# Substitutions in a minibinder against a halobacterial UspA domain protein

Target, a UspA domain-containing protein from Halobacteria: MHILLGVGGSQLSYHALDETIARAQETDDDLTIAIFDNEEADTDAEAVRERVESTLSETNFEASIRTIGGESPGSELVDIAESEGFDRIVLGGGERSTLGKIQLGSVVEFVLLNAQTPVTLIR

Starting minibinder, 68 residues: GTFRFRLKNGTEIEIVDPELSPNYTARVVRDDDGNSYLVIDFPNAEDPDDVITFILPLGDNPEVTILQ

Predicted complex (target, then binder):
């Protein structure tokens, strides 16, 4: 399969990165990592890219990396997956609030509701 | 565990979390303003009093199919 993994810089997005690399090593899937600025995460795309590159180096895994620079990262993820023929979108998310509710974030919600490509949410 | 469902547009979604219990409950609810939500309660397999609640806003088109 060809997997499109979105990484916005939350701890759950880095968790999803680790899990997706581990799975792709076992299944021999191709991975493209799309890095974006997530307003709800306290980081920027350059910091996210640096963390992604470090993870790939530490695991000796090769993946395509691209940066999404638009105002609507969710829409860009959906458009890329469909137009470039990805088999699945993967996102990390769903942190539990102090009130016990799952917080998806706006990018994850948009992708879940609007993608025509199958989506995996890793918690 | 893995929970899978399909939205009206046909898109298959899966949620992957090692703490997900197979004893989930899922339903579509409407609030007083007419908005629909998919609500899934996942009891923790190791602590049944620890329930994780997933809520997805569905907007005005509430059709969801739960997959096995």
């Amino acid at each position: 399969m060809h997997i499109l993994l979105g990484v916005g810089g939350s701890q759950l997005s880095y968790h999803a990165l680790d899990e997706t690399i581990a799975r792709a090593q076992e299944t021999d899937d191709d991975l493209t990592i799309a890095i974006f600025d997530n307003e709800e995460a306290d980081t920027d795309a350059e910091a996210v890219r640096e963390r992604v590159e470090s993870t790939l180096s530490e695991t000796n895994f090769e993946a395509s990396i691209r940066t999404i620079g638009g105002e609507s990262p969710g829409s860009e993820l959906v458009d890329i997956a469909e137009s470039e023929g990805f088999d699945r979108i993967v996102l990390g998310g769903g942190e539990r609030s102090t009130l016990g509710k799952i917080q998806l974030g706006s990018v994850v919600e948009f992708v879940l509701l609007n993608a025509q490509t199958p989506v995996t949410l890793i918690r | 565990g893995t929970f899978r469902f399909r939205l009206k547009n046909g898109t298959e979604i899966e949620i992957v979390d090692p703490e997900l219990s197979p004893n989930y409950t899922a339903r579509v609810v409407r609030d007083d303003d007419g908005n629909s939500y998919l609500v899934i309660d996942f009891p923790n397999a190791e602590d049944p009093d620890d329930v994780i609640t997933f809520i997805l806003p569905l907007g005005d088109n509430p059709e969801v199919t739960i997959l096995q």

The site centers on two target strands. Binder strand 2 pairs with the target backbone from V119 to R123, while binder strand 5 pairs with target I102. A target helix presents E109, L112 and L113, and target R88, R96 and R123 supply positive charge. Below, residues numbered 88 or higher always belong to the target.

All structures and outcomes here are computed, by comparing predicted interfaces, and none is measured. Each mutant is made from the best design so far, called the parent sequence, and judged against it.

## D50E

Problem: Does D50E leave binding intact?

Solution: Yes, and it improves predicted binding. This binder loop position forms a salt bridge with target R96 before and after, so glutamate's extra reach may make that pairing more comfortable. Packing also rearranges: binder V16, L56 and P57 gain contacts with target I122, L104 and L113, respectively, while L7, T11 and L56 lose theirs with L113, A115 and L112. D50E enters the parent sequence.

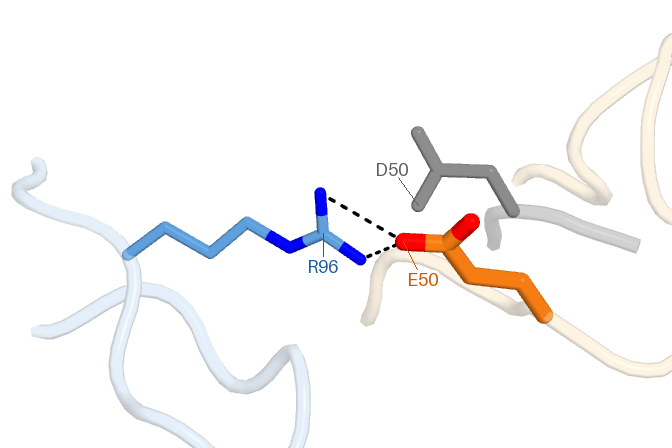
D50E beside target R96, with the old side chain gray, the new one orange and target residues blue. Dashes in these pictures mark polar contacts in a single prediction; the description keeps to bonds found in a majority of the models.

## L56E

Problem: Would the L56E mutant bind better or worse than the parent sequence?

Solution: Far worse, by prediction. In strand 5, binder L56 rests against target L104. With glutamate there, the binder cannot be placed reliably, so there are no new contacts to interpret. A charge is probably costly beside this hydrophobic surface. L56 stays.

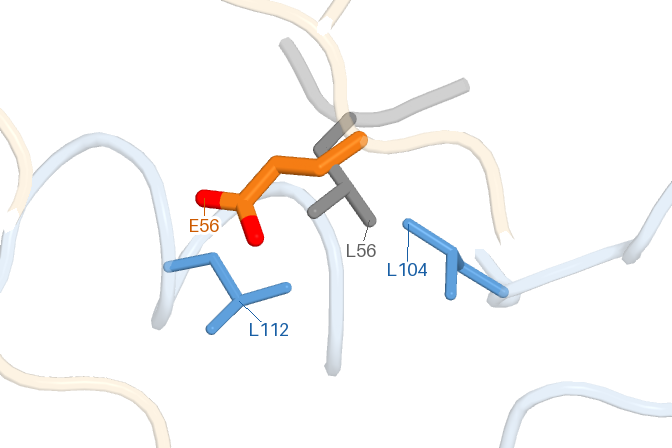
L56E with target L104 and L112.

## L7Y

Problem: Does L7Y weaken the interaction between binder and target?

Solution: No, the modelled interaction tightens. Leucine in binder strand 1 only grazes target L112, whereas tyrosine packs against it and hydrogen bonds to its backbone. The longer side chain appears to span a gap, offering both a nonpolar ring and a polar tip. L7Y is carried forward.

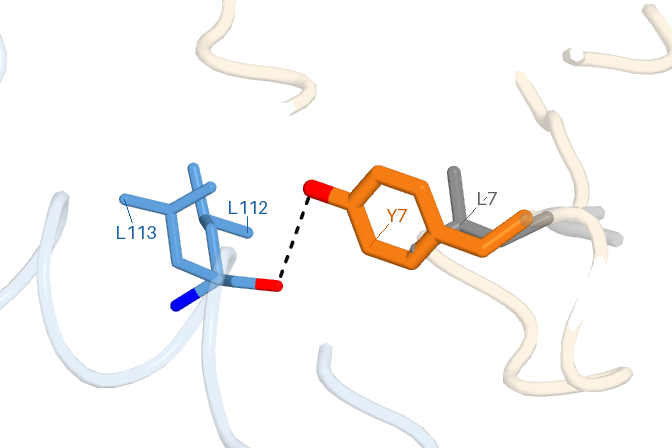
L7Y with target L112 and L113.

## P57I

Problem: Does P57I make the binder stickier to the target?

Solution: No, it is predicted to be much less sticky. Binder P57, in strand 5, sits against target L112 and L113, but isoleucine only brushes E109 and L113. Binder Y7 also loses its hold on L112. Both side chains are nonpolar, which suggests that proline's compact shape or constrained backbone matters. P57 stays.

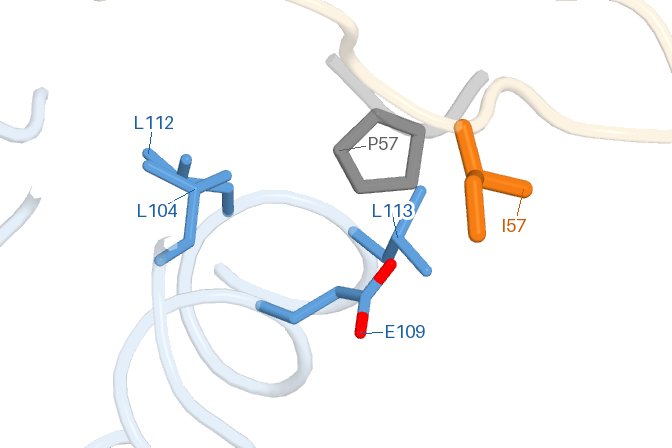
P57I with target L104, E109, L112 and L113.

## V51I

Problem: Is binding preserved with V51I?

Solution: Yes, and predicted binding improves. The residue's own contacts do not explain why: valine in strand 5 lightly touches target R96 and G100, and isoleucine just skims G100. The benefit may be indirect, since binder I15 gains packing with target L121 and binder E19 gains a salt bridge with R96, although I52 loses its R96 contact. V51I joins the parent sequence.

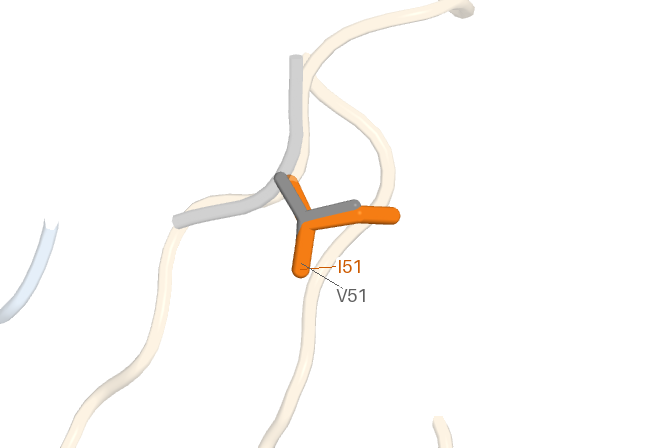
V51I, with no target residue near enough to draw.

## E12K

Problem: Suppose you could order the E12K mutant. Should you expect better or worse binding than from the parent sequence?

Solution: Worse; computed binding drops. Either residue in binder strand 2 makes the same backbone hydrogen bond with target V119, so the contacts leave this unexplained. One possibility is that reversing the charge is unfavorable near an arginine-rich site. E12 is retained.

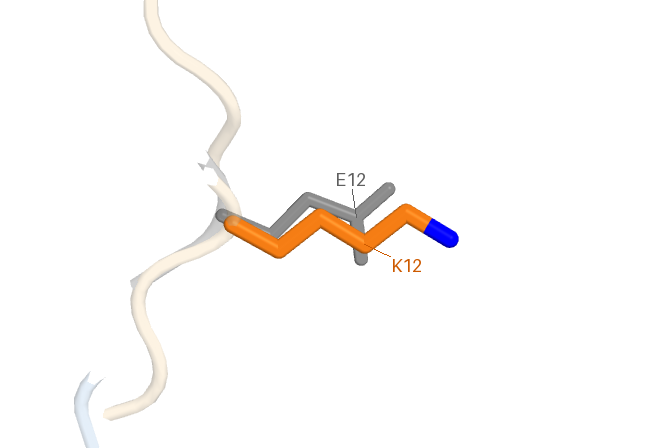
E12K, with no target residue within drawing range.

## Y7L

Problem: Does Y7L loosen the interaction with the target?

Solution: Yes, it greatly weakens the predicted interaction. Returning to leucine removes the packing and the hydrogen bond to target L112, leaving glancing contact with L112 and L113. Binder I13 also loses its packing with target V119, and strand 5 contacts reshuffle. This reversal supports the idea that tyrosine's reach and hydroxyl anchor the binder at the helix. Y7 stays.

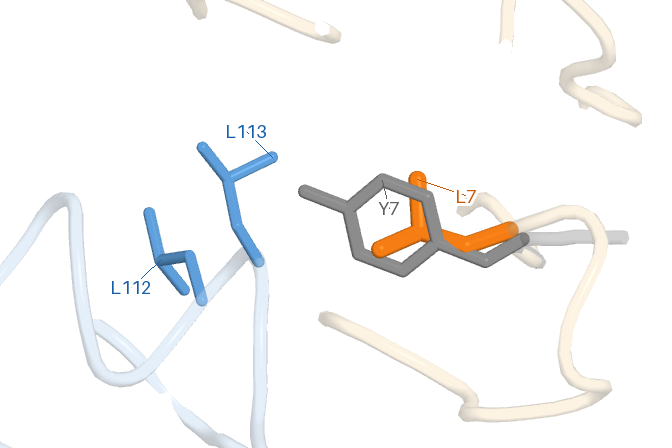
Y7L with target L112 and L113.

## P57D

Problem: Is the binder stickier with P57D?

Solution: No, far less sticky in the prediction. In the current parent sequence, proline lies against target E109, L112 and L113. Aspartate scarcely reaches L113, and binder L56 loses contact with L104. As with isoleucine, losing proline's fit is the likely cost, and a negative charge near the leucines and E109 may add to it. P57 is kept.

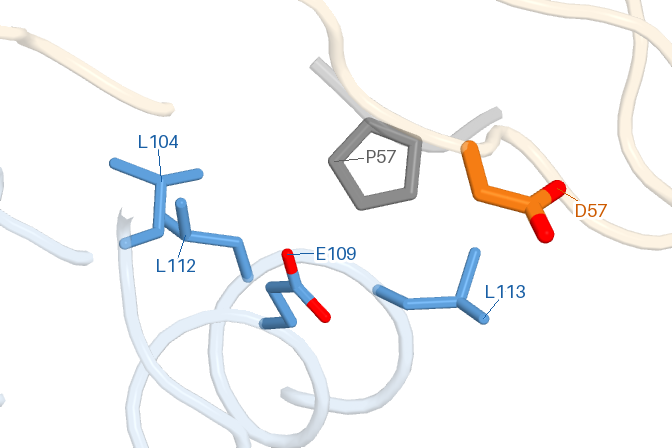
P57D with target L104, E109, L112 and L113.

## E19Y

Problem: Does E19Y leave binding intact?

Solution: No, it severely impairs modelled binding. From a binder loop, E19 forms salt bridges with target R96 and R123. Tyrosine finds no lasting target contact, and binder I15 loses its packing with L121. A neutral ring apparently cannot replace a carboxylate beside these arginines. The parent sequence keeps E19.

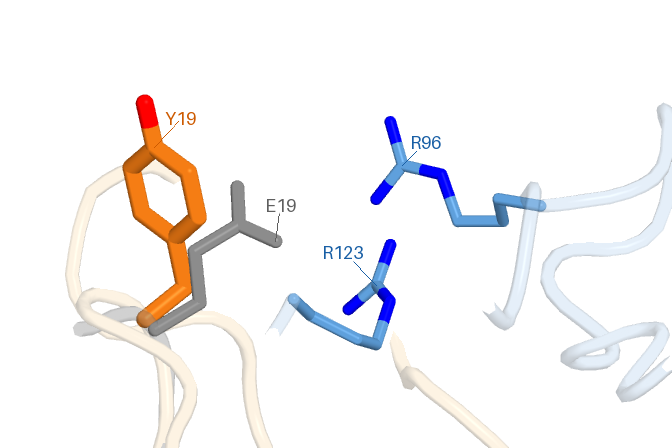
E19Y with target R96 and R123.

## E14L

Problem: Does the E14L mutant bind better or worse than the parent sequence?

Solution: Much worse; predicted binding falls sharply. Binder E14, in strand 2, pairs with the backbone of target V119 and L121, and both hydrogen bonds to and packs against T120. Leucine instead pairs with L121 and R123 as the pose shifts, and binder Y7 loses its L112 contacts. The strand seems to slip along its partner, displacing other anchors. E14 stays.

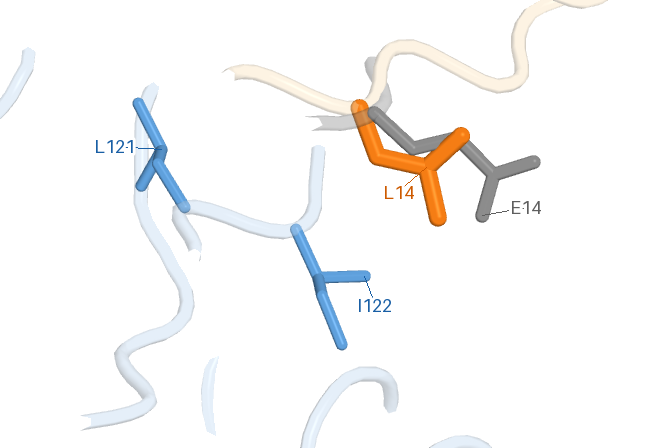
E14L with target L121 and I122, the old binder overlaid on the new pose.

## E14N

Problem: Does E14N weaken the interaction?

Solution: Yes, the computed interaction weakens. Asparagine preserves the backbone pairing with target V119 and L121 but loses both the hydrogen bond and the packing with T120. It may be too short to reach, and it also lacks glutamate's charge near target R88. The parent sequence is unchanged.

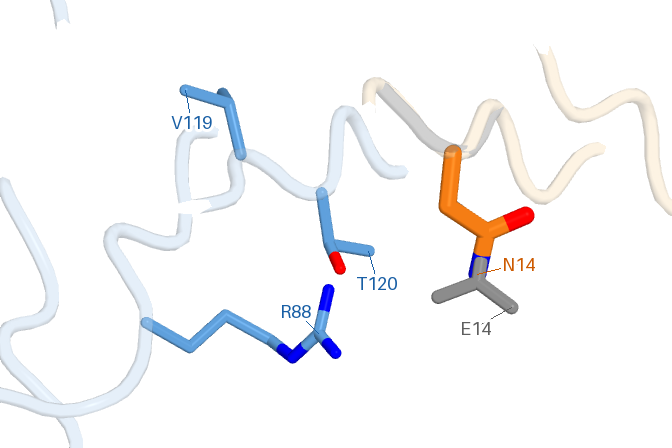
E14N with target R88, V119 and T120.

## E14W

Problem: Does E14W make the binder stickier?

Solution: No, it is modelled as less sticky. Tryptophan keeps the backbone pairing and lies against target R88 and T120, but makes no hydrogen bond to T120. Leucine, asparagine and tryptophan all give up that bond and the negative charge, suggesting that one or both count for more than added surface. E14 remains.

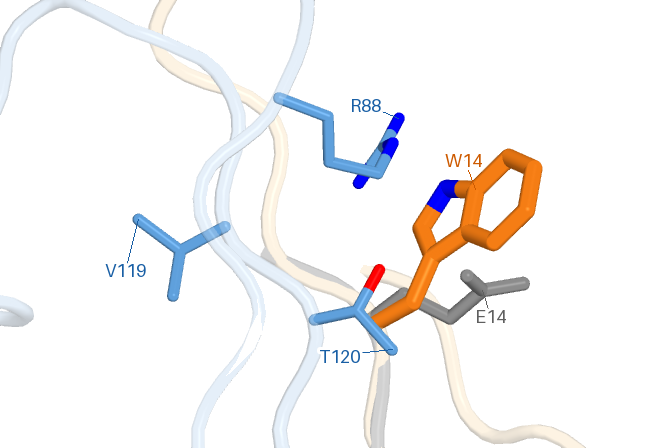
E14W with target R88, V119 and T120.

## I55L

Problem: Does binding hold up with I55L?

Solution: Yes, predicted binding is essentially untouched. Isoleucine in binder strand 5 packs against target K101, while leucine only grazes L104, and binder L56 loses its own L104 contact. Those losses carry little apparent cost, so the position seems to tolerate a similar hydrophobic residue. With no gain, the parent sequence keeps I55.

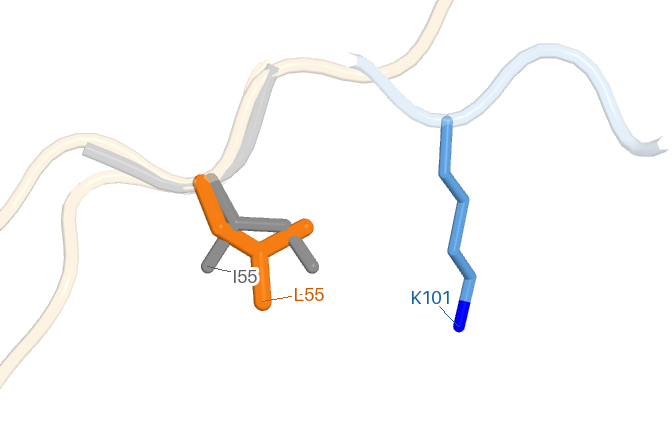
I55L with target K101.

## T53W

Problem: If you ordered the T53W mutant, would you expect it to bind better or worse than the parent sequence?

Solution: Worse; predicted binding drops. Binder T53 pairs with the backbone of target I102. Tryptophan keeps that bond, adds hydrogen bonds to the backbone of L99 and G100, and packs against G100 and K101. However, binder I52 trades its I102 contact for R96. The bulky ring may disturb the strand's seating enough to outweigh its new contacts. T53 stays.

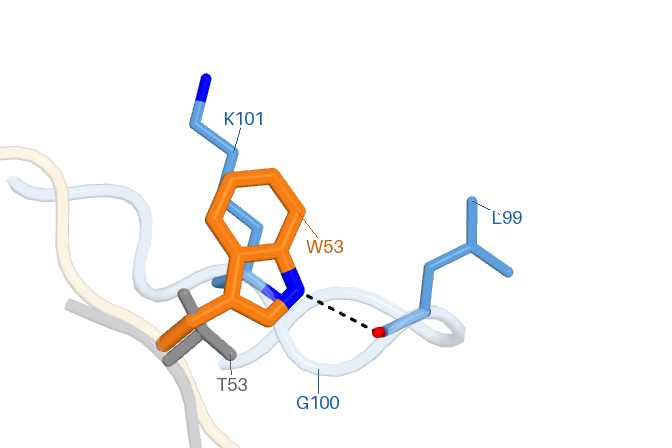
T53W with target L99, G100 and K101.

## T53N

Problem: Does T53N weaken the binder's hold on the target?

Solution: Yes, the predicted hold is far weaker. Asparagine loses the backbone hydrogen bond to target I102 and only brushes K101 and I102, while binder P57 loses contact with L112. Threonine is β-branched and favors an extended strand. Neither asparagine nor tryptophan has that branching, which could account for both results. T53 is retained.

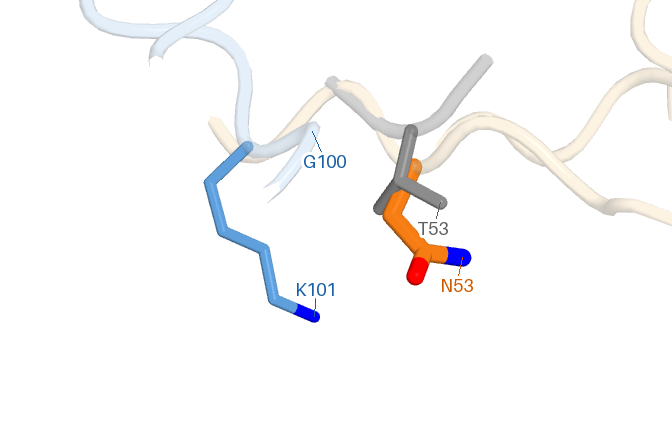
T53N with target G100 and K101.

## N9I

Problem: Does N9I make for a stickier binder?

Solution: No, the computed result is a much less sticky one. Binder N9 makes only faint contact with target A115 and Q116, and isoleucine makes none consistently. Nearby, binder Y7 loses its packing with L112, and T11 loses its hydrogen bond to the A115 backbone. Asparagine often suits tight turns, so it may shape the loop that positions these neighbors. N9 stays.

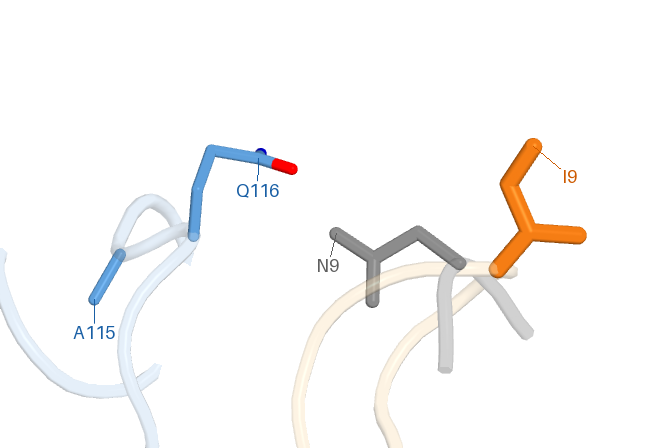
N9I with target A115 and Q116.

## F54Y

Problem: Does F54Y leave binding intact?

Solution: Yes, and modelled binding improves. Phenylalanine in binder strand 5 contacts target I102 and R123, whereas tyrosine contacts I102 and L104. Binder I15 loses its packing with L121. The ring may sit better on the hydrophobic pair, though no new hydrogen bond points to a direct role for the hydroxyl. F54Y is carried forward.

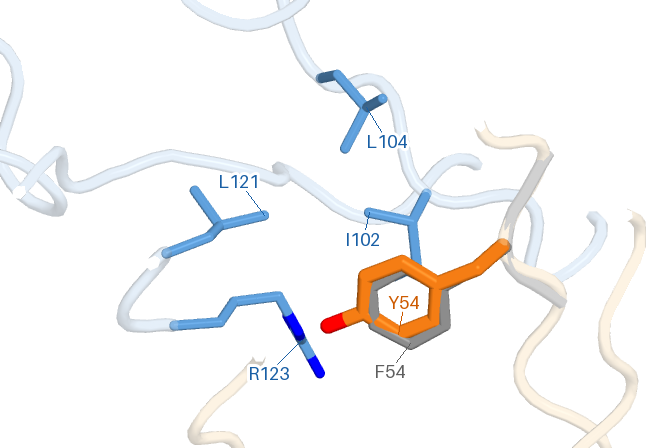
F54Y with target I102, L104, L121 and R123.

## The resulting design and what the target favors

The best design combines L7Y, D50E, V51I and F54Y. It is predicted to bind far better than the starting minibinder, and its interface is modelled with confidence.

Final sequence: GTFRFRYKNGTEIEIVDPELSPNYTARVVRDDDGNSYLVIDFPNAEDPDEIITYILPLGDNPEVTILQ

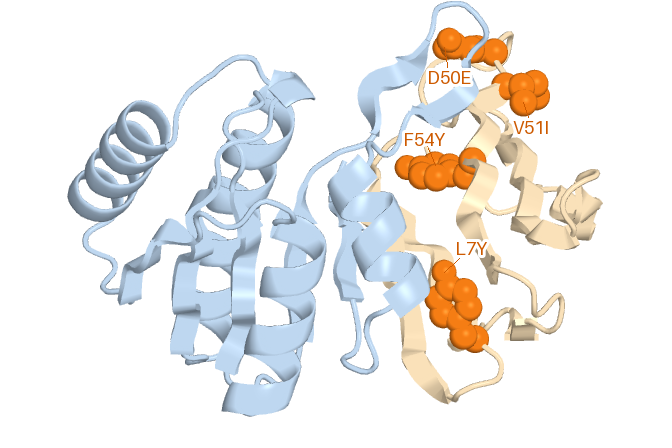
The final complex, with the target pale blue, the binder pale orange and side chains that differ from the start as orange spheres.

The predictions favor a binder that pairs with both target strands. Binder E12, E14 and V16 hold the backbone from target V119 to R123, with glutamate at 14 also bonding to T120. Threonine at binder position 53 pairs with target G100 and I102.

Around that framework, they favor closely fitted packing: binder Y7 and P57 against the helix at target L112, I13 against L112 and V119, and I52 and Y54 on the I102 and L104 patch. Position 55 accepts isoleucine or leucine, while I51 and N9 seem to help indirectly. Acidic residues suit the arginines, with binder E50 meeting target R96, and D17 and E19 meeting R123.

The predictions argue against acidic residues at binder positions 56 and 57, lysine at 12, and giving up glutamate at 14 or 19. They also discourage trading N9, T53 or P57 for more hydrophobic bulk, since local shape appears to matter more there than extra surface.